# Reading a Binder Interface, One Change at a Time

Our target is a ribosomal subunit interface protein from Candidatus Falkowbacteria, and the sequence shown may be only one of its domains. The binder is an antibody Fv, with one heavy and one light variable domain.

Target sequence: MNIQIKSENLTLTPEIKAYAKEKVNALEKYLSDTQVIDCKVKLALVTNHHQKGDICECKLVLSLPKETLVVMKAEKDIFKAIDKVKDHMARSIEKYKEMR

Starting design: VH: EVQLVESGGGLVQPGGSLRLSCAASGYTFTSDIMNWVRQAPGKGLEWVGWIDAGNGIPTYAADFKRRFTFSLDTSKSTAYLQMNSLRAEDTAVYYCAKALDIDDDGDSGQEVWGQGTLVTVSS VL: DIQLTQSPSSLSASVGDRVTITCSASQDVYKALNWYQQKPGKAPKVLIYFASSLISGVPSRFSGSGSGTDFTLTISSLQPEDFATYYCQQNLINSSTFGQGTKVEIK

Here is the predicted structure of the unmutated complex.
């Protein structure tokens, strides 16, 4: 799967990039008979690191035939945000396949 | 070929200041993270911090945040480490290191370290 | 701050031996753990990236495993050029740390 990753207010370290790719590629088993038109990941730090409650966001936009699936999750930890996006997108893909 | 060359090390008295340079060549300087790592004689590696060469934002290890400052000159593809209020325990070889880059195919990119420059802080 | 503890601090081994080095993190680092080799008078070089990914050009006798807090570097058949000091490194969003190092010496 070709995954485009970008960041906002967050340094995209190789480890963060690798983790996002690993988790998003794990969705391929739900998409084995479905064309993926586009796959975009946005990783962001929403609040200034000088303030309590800084949060990390992961947004996954998956473009499929006739429908675009979007999941966004916020956590204190970017790795956890990625995990939750992957799990929720897996369920969204299953619903998409049921409605086809 | 990617190369990093540190310079600016030397002998300095306690309380003094020194600016290290890391001249980069062979890659797009503004697309990567530059790390600073030091190693005291006979000791292990210690991360000092990094600077994101794309946006100029530095991140420091807690012990160095007050005394050390990272900066860039993108026109010279050079990173700088300004060290102030130096202490004897700052005696070390200082390395710059270009962060590993993972391409879109998942193949590992190149992580490159400089040769290091020695800073000696003594009376 | 995330502390990394390597075990052992040093070991003696013969050419052909299987060598195992462990790294324990004080908190979950997911797979954001790398392994470095350093020879005397040289800069470190990365061997294993992202817990288990072998860097291009590194011999296949090197392997890494683990996730979360417990990680292992294995050298399946030690060679003369493998006598060095090995470091684990964690690299999460706001910090990086190295383990204290493990010196592998010839027996």
């Amino acid at each position: 799967m070709n995954i485009q990753i970008k960041s906002e207010n967050l340094t995209l370290t190789p480890e963060i990039k690798a983790y996002a790719k690993e988790k998003v590629n794990a969705l391929e088993k739900y998409l084995s008979d479905t064309q993926v038109i586009d796959c975009k990941v946005k990783l962001a730090l929403v609040t200034n690191h000088h303030q309590k409650g800084d949060i990390c966001e992961c947004k996954l936009v998956l473009s499929l035939p006739k429908e675009t699936l979007v999941v966004m999750k916020a956590e204190k930890d970017i790795f956890k945000a990625i995990d939750k996006v992957k799990d929720h997108m897996a369920r969204s893909i299953e619903k998409y396949k049921e409605m086809r | 070929e990617v190369q990093l060359v540190e310079s600016g090390g030397g002998l300095v008295q306690p309380g003094g200041s020194l600016r290290l340079s890391c001249a980069a060549s062979g890659y797009t300087f503004t697309s990567d993270i530059m790390n600073w790592v030091r190693q005291a004689p006979g000791k292990g590696l210690e991360w000092v911090g990094w600077i994101d060469a794309g946006n100029g934002i530095p991140t420091y290890a807690a012990d160095f945040k007050r005394r050390f400052t990272f900066s860039l000159d993108t026109s010279k593809s050079t990173a700088y480490l300004q060290m102030n209020s130096l202490r004897a325990e700052d005696t070390a070889v200082y390395y710059c290191a270009k962060a590993l880059d993972i391409d879109d195919d998942g193949d590992s990119g190149q992580e490159v370290w400089g040769q290091g420059t020695l800073v000696t802080v003594s009376s | 701050d995330i502390q990394l503890t390597q075990s052992p601090s040093s070991l003696s081994a013969s050419v052909g031996d299987r060598v195992t080095i462990t790294c324990s993190a004080s908190q979950d680092v997911y797979k954001a753990l790398n392994w470095y080799q350093q020879k005397p008078g040289k800069a470190p070089k990365v061997l294993i990236y992202f817990a288990s990914s072998l860097i291009s050009g590194v011999p296949s006798r090197f392997s890494g495993s683990g996730s979360g807090t417990d990680f292992t570097l294995t050298i399946s058949s030690l060679q003369p050029e493998d006598f060095a000091t090995y470091y684990c490194q964690q690299n999460l969003i706001n910090s990086s740390t190295f383990g204290q190092g493990t010196k592998v010496e010839i027996k």

Structures and binding effects alike are computed here; none has been measured in a laboratory. Residues are numbered sequentially along each chain.

Where does the antibody sit? The site combines a loop, L10 to T13, the helix that follows it, P14 to E22, and a second stretch from K76 to D83. It offers greasy patches (P14, A18, F79) beside charged residues (E15, K17, K21, E22, D77). In the starting model the heavy chain covers the loop and the start of the helix, while the light chain covers E15 to E22 and F79. Each step below alters the working design, meaning the best so far.

## 1. Light I93Q

Light I93, in CDR-L3, touches target L10 and I16. What happens when this greasy side chain becomes a polar one?

Prediction: the change ranks better, and it joins the working design. The old contacts with L10 and I16 give way to a hydrogen bond from the Q93 side chain to the backbone of target I78, plus contact with I78 itself. Heavy W50 also gains contact with target T11. Glutamine can form a side-chain hydrogen bond that isoleucine cannot, which may help, though this step alone doesn't prove it.

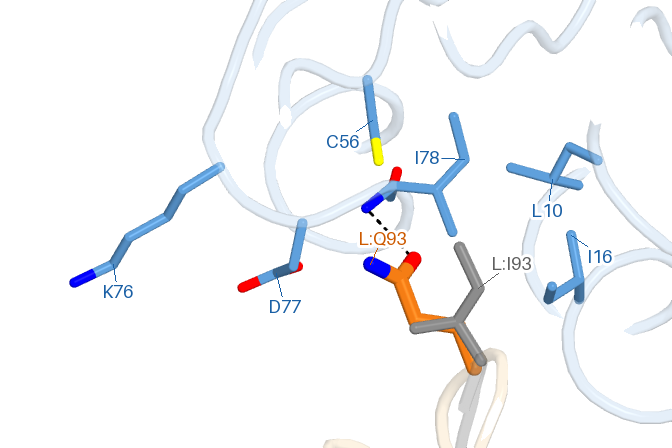
Light I93Q, with the old side chain gray, the new one orange and target L10, I16, C56, K76, D77 and I78 blue. These views use one predicted model apiece and draw its polar contacts as dashes; the text follows the consensus of the predictions, so the two can differ.

## 2. Light Y30V + light F50V

Two light-chain aromatics, Y30 in CDR-L1 and F50 in CDR-L2, both become valine. Can smaller side chains hold the same surface?

Prediction: the pair is strongly disfavored by the calculation, and the working design stays as it was. Y30 had touched target Y19, D77, F79 and K80 and hydrogen-bonded to D77; V30 keeps only D77 and F79, without the bond. F50 had covered A18, Y19 and E22; V50 reaches only E15. Heavy D52 also loses T11. Valine is smaller and has no ring, so lost aromatic coverage is a likely reason, but the pair cannot say which position matters more.

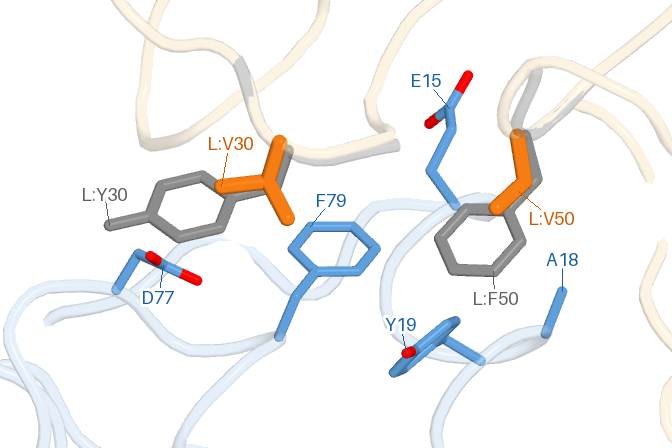
Light Y30V and light F50V, with the old binder laid onto the new pose and target E15, A18, Y19, D77 and F79 drawn.

## 3. Light Y49F

Light Y49 is a framework residue beside CDR-L2, and in the working design it has no lasting contact with the target. Does removing its hydroxyl group matter?

Prediction: the change is superior by the score, and it is carried forward. F49 now rests against target P14, E15 and A18, and heavy A99 gains contact with P14. Phenylalanine is less polar than tyrosine, which plausibly suits the greasy surface of P14 and A18.

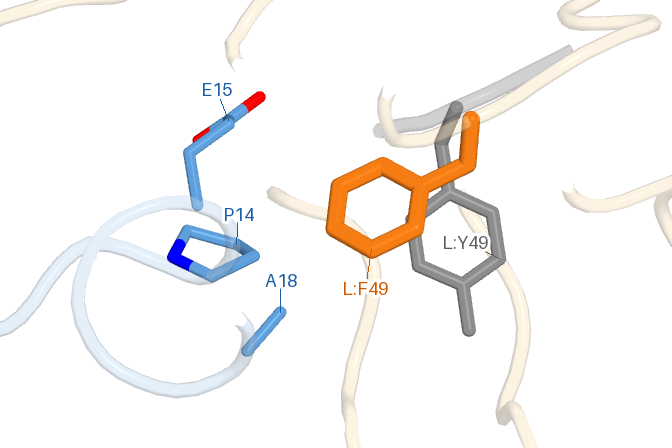
Light Y49F, with target P14, E15 and A18 drawn.

## 4. Heavy D103W + heavy D104R

Both positions are in CDR-H3, near target K17 and K21. What if two acids become a large aromatic and a base?

Prediction: the pair is neutral, so it is not kept. D103 had made a backbone hydrogen bond to K21; W103 instead touches I5, K17 and K21. D104 had only a marginal contact with K21, and R104 has none that lasts. Nearby, heavy D101 gains a salt bridge with K17 and I102 gains A18, but I102 loses P14 and its backbone hydrogen bond to K17. Gains and losses may simply offset each other.

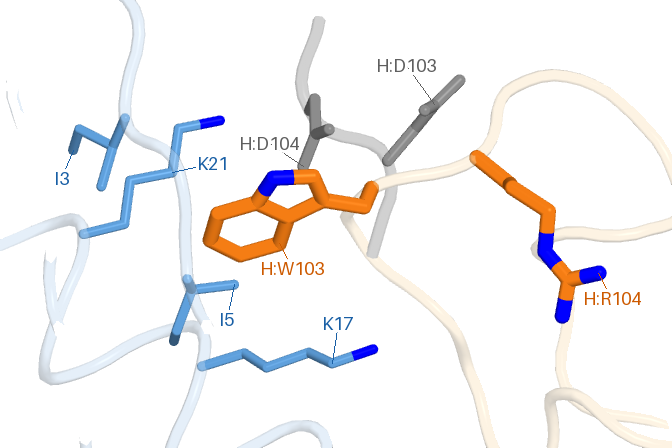
Heavy D103W and heavy D104R, with target I3, I5, K17 and K21 drawn.

## 5. Light F49Y + light L92G

Here the framework tyrosine returns, while L92 in CDR-L3, which touches target F79, becomes glycine. Is either side chain dispensable?

Prediction: together they rank worse, and the working design is unchanged. Y49 contacts P14 and E15 and its side chain hydrogen-bonds to their backbones, but it no longer covers A18. G92 has only faint contact with T13 and F79. Glycine has no side chain to cover F79, which may contribute; the two effects remain unseparated.

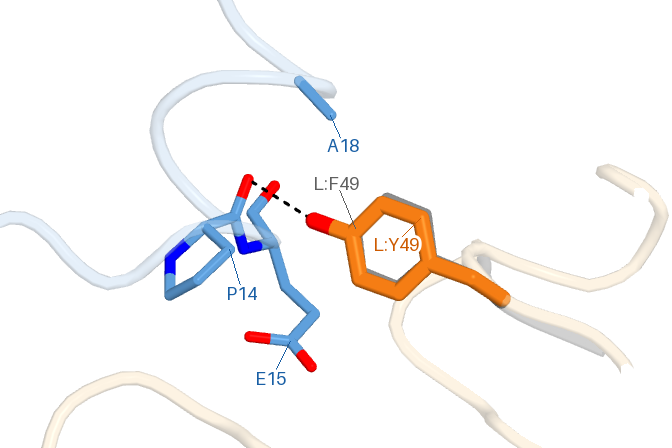
Light F49Y, with target P14, E15 and A18 drawn.

## 6. Light F50Q

Light F50 lies against target A18, Y19 and E22. Could a polar side chain do its job?

Prediction: the change is strongly deleterious and is dropped. Q50 touches only E15, with a side-chain hydrogen bond to its backbone. The whole pose shifts, and heavy D52 loses its hydrogen bond and contact with T11. This is a single change, so the fall belongs to position 50. Glutamine lacks the aromatic ring, and the new hydrogen bond apparently doesn't make up for it.

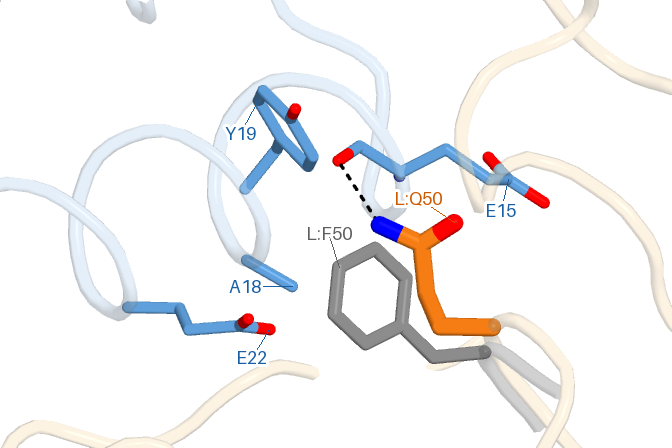
Light F50Q, with target E15, A18, Y19 and E22 drawn.

## 7. Heavy I102M + light A32W

Heavy I102, in CDR-H3, touches target P14 and K17 and makes a backbone hydrogen bond to K17. Light A32, in CDR-L1, touches E15 and F79. Is there room for longer or larger side chains?

Prediction: the pair is far inferior by the score, so neither change is kept. The model cannot place this variant reliably against the target, so there are no new contacts to compare. Tryptophan is much bulkier than alanine and may not fit, but the methionine could equally share the blame.

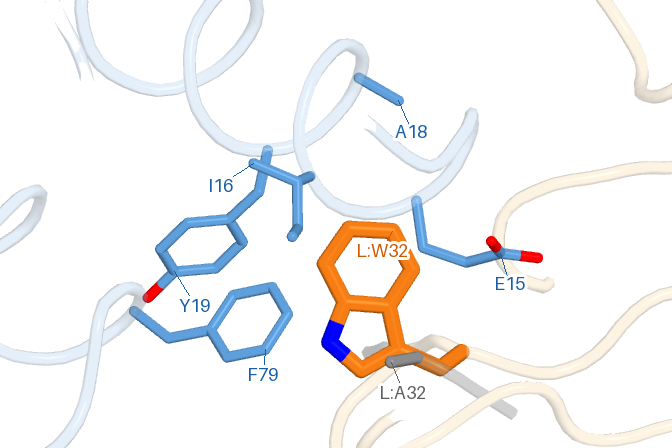
Light A32W, with target E15, I16, A18, Y19 and F79 drawn.

## 8. Heavy Q110L

Heavy Q110 sits late in CDR-H3 and has no lasting contact with the target. Can a residue that doesn't touch the target still matter?

Prediction: this change ranks far worse, and the working design stands. Again the model finds no reliable placement. With no target contact at Q110 to lose, the contacts do not explain the result.

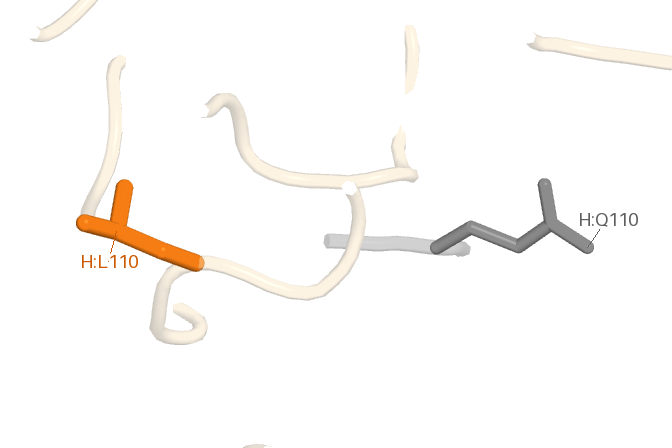
Heavy Q110L, laid onto the earlier design's pose, with no target residue close enough to be drawn.

## 9. Heavy L100K + heavy Q110K

Two CDR-H3 positions now become lysine. L100 touches target P14, and Q110 touches nothing on the target. What does added positive charge do?

Prediction: the pair is beneficial, and both changes enter the working design. K100 keeps the contact with P14, and K110 still has none that lasts. Around them, heavy I102 gains A18 and K21, and heavy D103 gains a salt bridge with K17. The costs are I102's backbone hydrogen bond to K17 and the T11 contacts of heavy D52. The opposite charges of D103 and K17 may help, but the contacts do not show which lysine deserves credit.

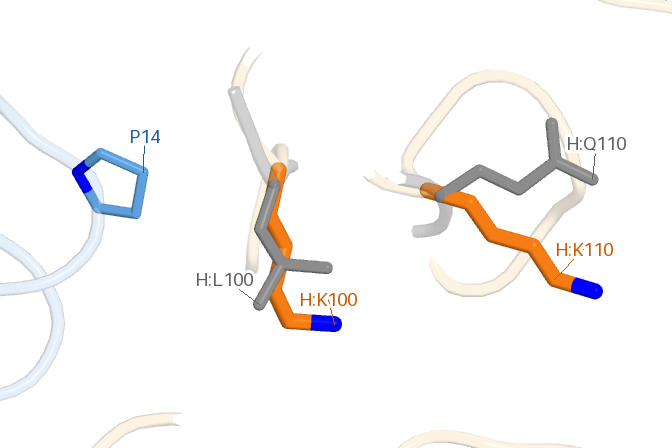
Heavy L100K and heavy Q110K, with target P14 drawn.

## 10. Heavy I33Q + light F49R

Heavy I33, in CDR-H1, touches target T11 and T13. Light F49 covers P14, E15 and A18. Can polar or charged groups replace them?

Prediction: the pair is heavily disfavored by the calculation and is not adopted. Q33 keeps T11 but loses T13. R49 forms a salt bridge with E15 but gives up P14 and A18. Heavy K100 also loses P14, and I102 loses K17 and K21. The new charge pairing probably doesn't repay the lost greasy contact, though the two changes are not tested apart.

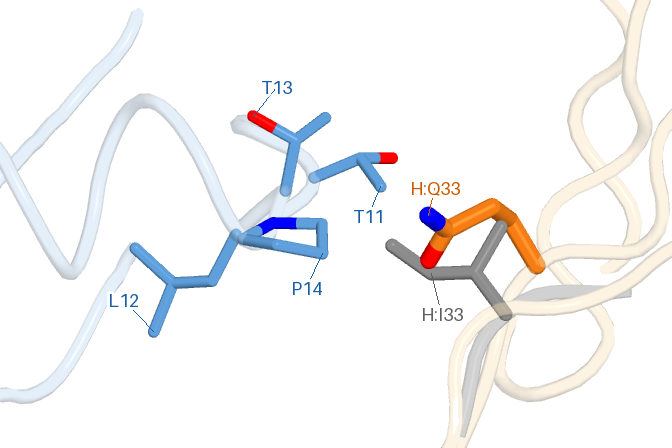
Heavy I33Q, with target T11, L12, T13 and P14 drawn.

## 11. Heavy D52Q

Heavy D52, in CDR-H2, now makes only slight contact with target T11. Does an uncharged side chain engage it better?

Prediction: the change is neutral, so the working design stays. Q52 does touch T11 and hydrogen-bond to it, and heavy D101 gains a salt bridge with K17. Yet heavy A99, K100 and I102 all lose P14. That loss may cancel the gain.

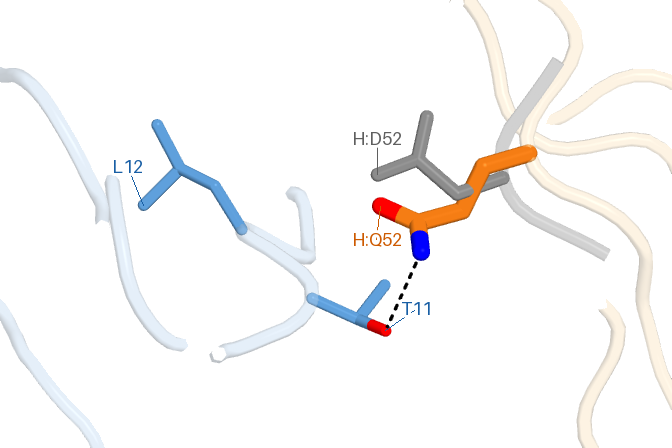
Heavy D52Q, with target T11 and L12 drawn.

## 12. Light F49Y + light L92F

Tyrosine returns at framework position 49, this time with a larger aromatic at 92. Does more coverage of target F79 compensate?

Prediction: the pair ranks worse and is set aside. F92 touches D77 as well as F79, but Y49 has no lasting target contact, and heavy K100 loses P14. Tyrosine's added polarity may suit P14 and A18 poorly. That agrees with step 5, although F49Y has a partner change both times.

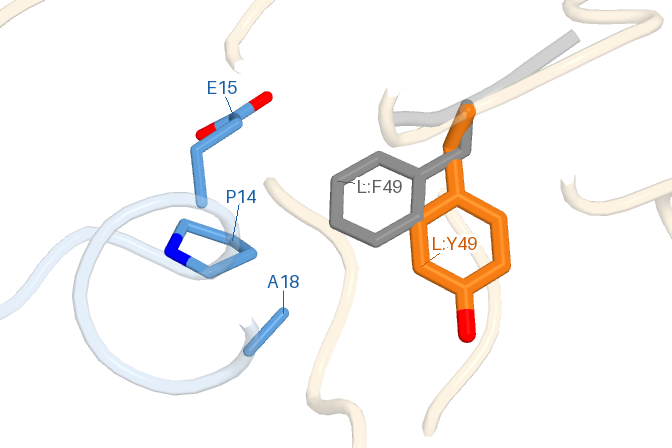
Light F49Y, with target P14, E15 and A18 drawn.

## 13. Light Q93P

Light Q93 holds the backbone of target I78 through a side-chain hydrogen bond. What if proline, which cannot make that bond, takes its place?

Prediction: the score hardly moves, and Q93 stays. P93 touches I16 and F79 instead of I78. Heavy D52 gains T11 while heavy W50 loses it. Greasy contact may stand in for the hydrogen bond, which then looks less essential than step 1 might suggest.

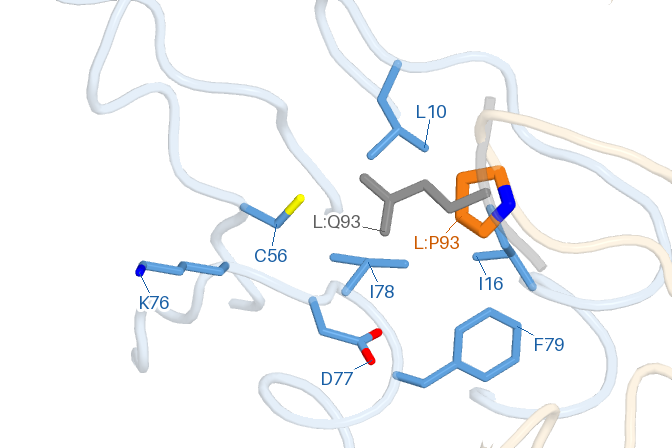
Light Q93P, with target L10, I16, C56, K76, D77, I78 and F79 drawn.

## 14. Heavy W50L

Heavy W50, in CDR-H2, touches target T11 and T13. Is so large a side chain needed?

Prediction: the change is neutral and is not carried forward. The smaller L50 keeps T11 and loses T13. Light N94 gains contact with T11 and a side-chain hydrogen bond to its backbone, which may offset the loss.

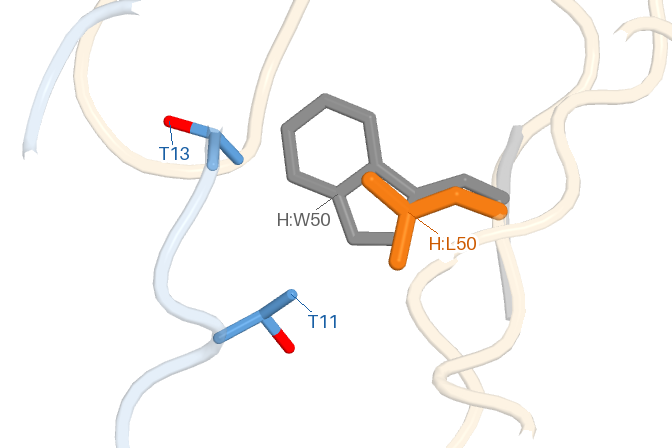
Heavy W50L, with target T11 and T13 drawn.

## 15. Heavy I33W

Heavy I33 touches target T11 and T13. Would a large aromatic reach further?

Prediction: it reaches further but is inferior by the score, so I33 remains. W33 touches T11, L12, T13 and P14. More contacts, yet a worse rank: the contact pattern does not explain it, though tryptophan's bulk may carry a cost.

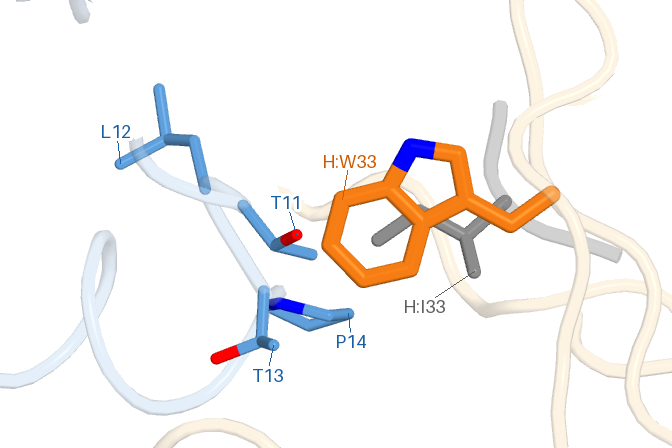
Heavy I33W, with target T11, L12, T13 and P14 drawn.

## 16. Light L33F + light Q93I

Light L33, in CDR-L1, has no lasting target contact, and Q93 reverts to the original isoleucine. Does the working design notice?

Prediction: the pair is neutral, and the working design stands. F33 also stays clear of the target. I93 keeps contact with I78 but loses the hydrogen bond, while light F50 trades E15 for E22. As with proline, losing that bond brings no visible penalty here, though L33F could be masking one.

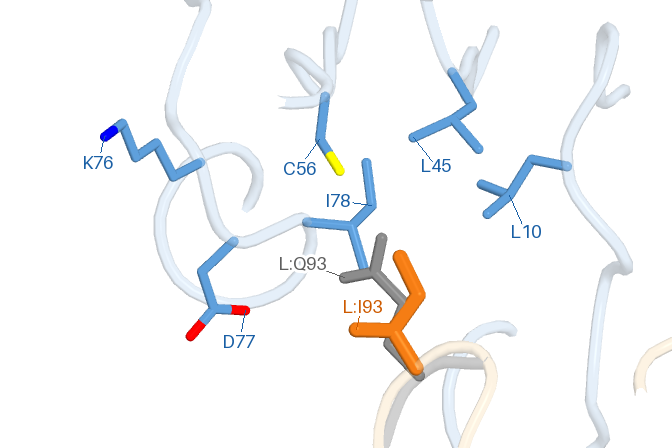
Light Q93I, with target L10, L45, C56, K76, D77 and I78 drawn.

## What this target wants from a binder

The best design overall is the one reached at step 9. It carries light I93Q, light Y49F, heavy L100K and heavy Q110K, and it is predicted to rank far better than the start.

Final design: VH: EVQLVESGGGLVQPGGSLRLSCAASGYTFTSDIMNWVRQAPGKGLEWVGWIDAGNGIPTYAADFKRRFTFSLDTSKSTAYLQMNSLRAEDTAVYYCAKAKDIDDDGDSGKEVWGQGTLVTVSS VL: DIQLTQSPSSLSASVGDRVTITCSASQDVYKALNWYQQKPGKAPKVLIFFASSLISGVPSRFSGSGSGTDFTLTISSLQPEDFATYYCQQNLQNSSTFGQGTKVEIK

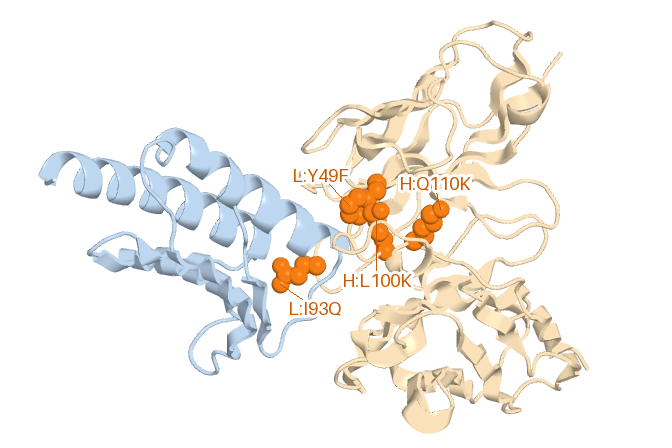
The whole final complex, with the target pale blue, the binder pale orange and the side chains that differ from the start shown as orange spheres.

The predictions favor a greasy, aromatic light-chain surface over the target's helix. Position 50 wants phenylalanine: glutamine alone is strongly disfavored, and valine fails alongside Y30V. Position 49 favors phenylalanine over tyrosine, while arginine appears only in a failed pair. Y30 and L92 cover F79 in the best model, but their changes were always paired, so their own importance is less certain.

On the heavy chain, position 33 favors a mid-sized greasy residue; tryptophan ranks worse, and glutamine fails in company with F49R. In CDR-H3, acids near K17 and K21 make sensible charge partners, yet replacing D103 and D104 together is neutral. Lysines at 100 and 110 are favored as a pair. Leucine at 110 is best avoided, for reasons the contacts do not reveal.

Some positions look tolerant: heavy 50 accepts leucine, heavy 52 accepts glutamine, and light 93 accepts proline and probably isoleucine. The predictions advise against trading greasy contact at light 49 or 50 for a single polar bond, and against assuming that more contacts mean a better rank.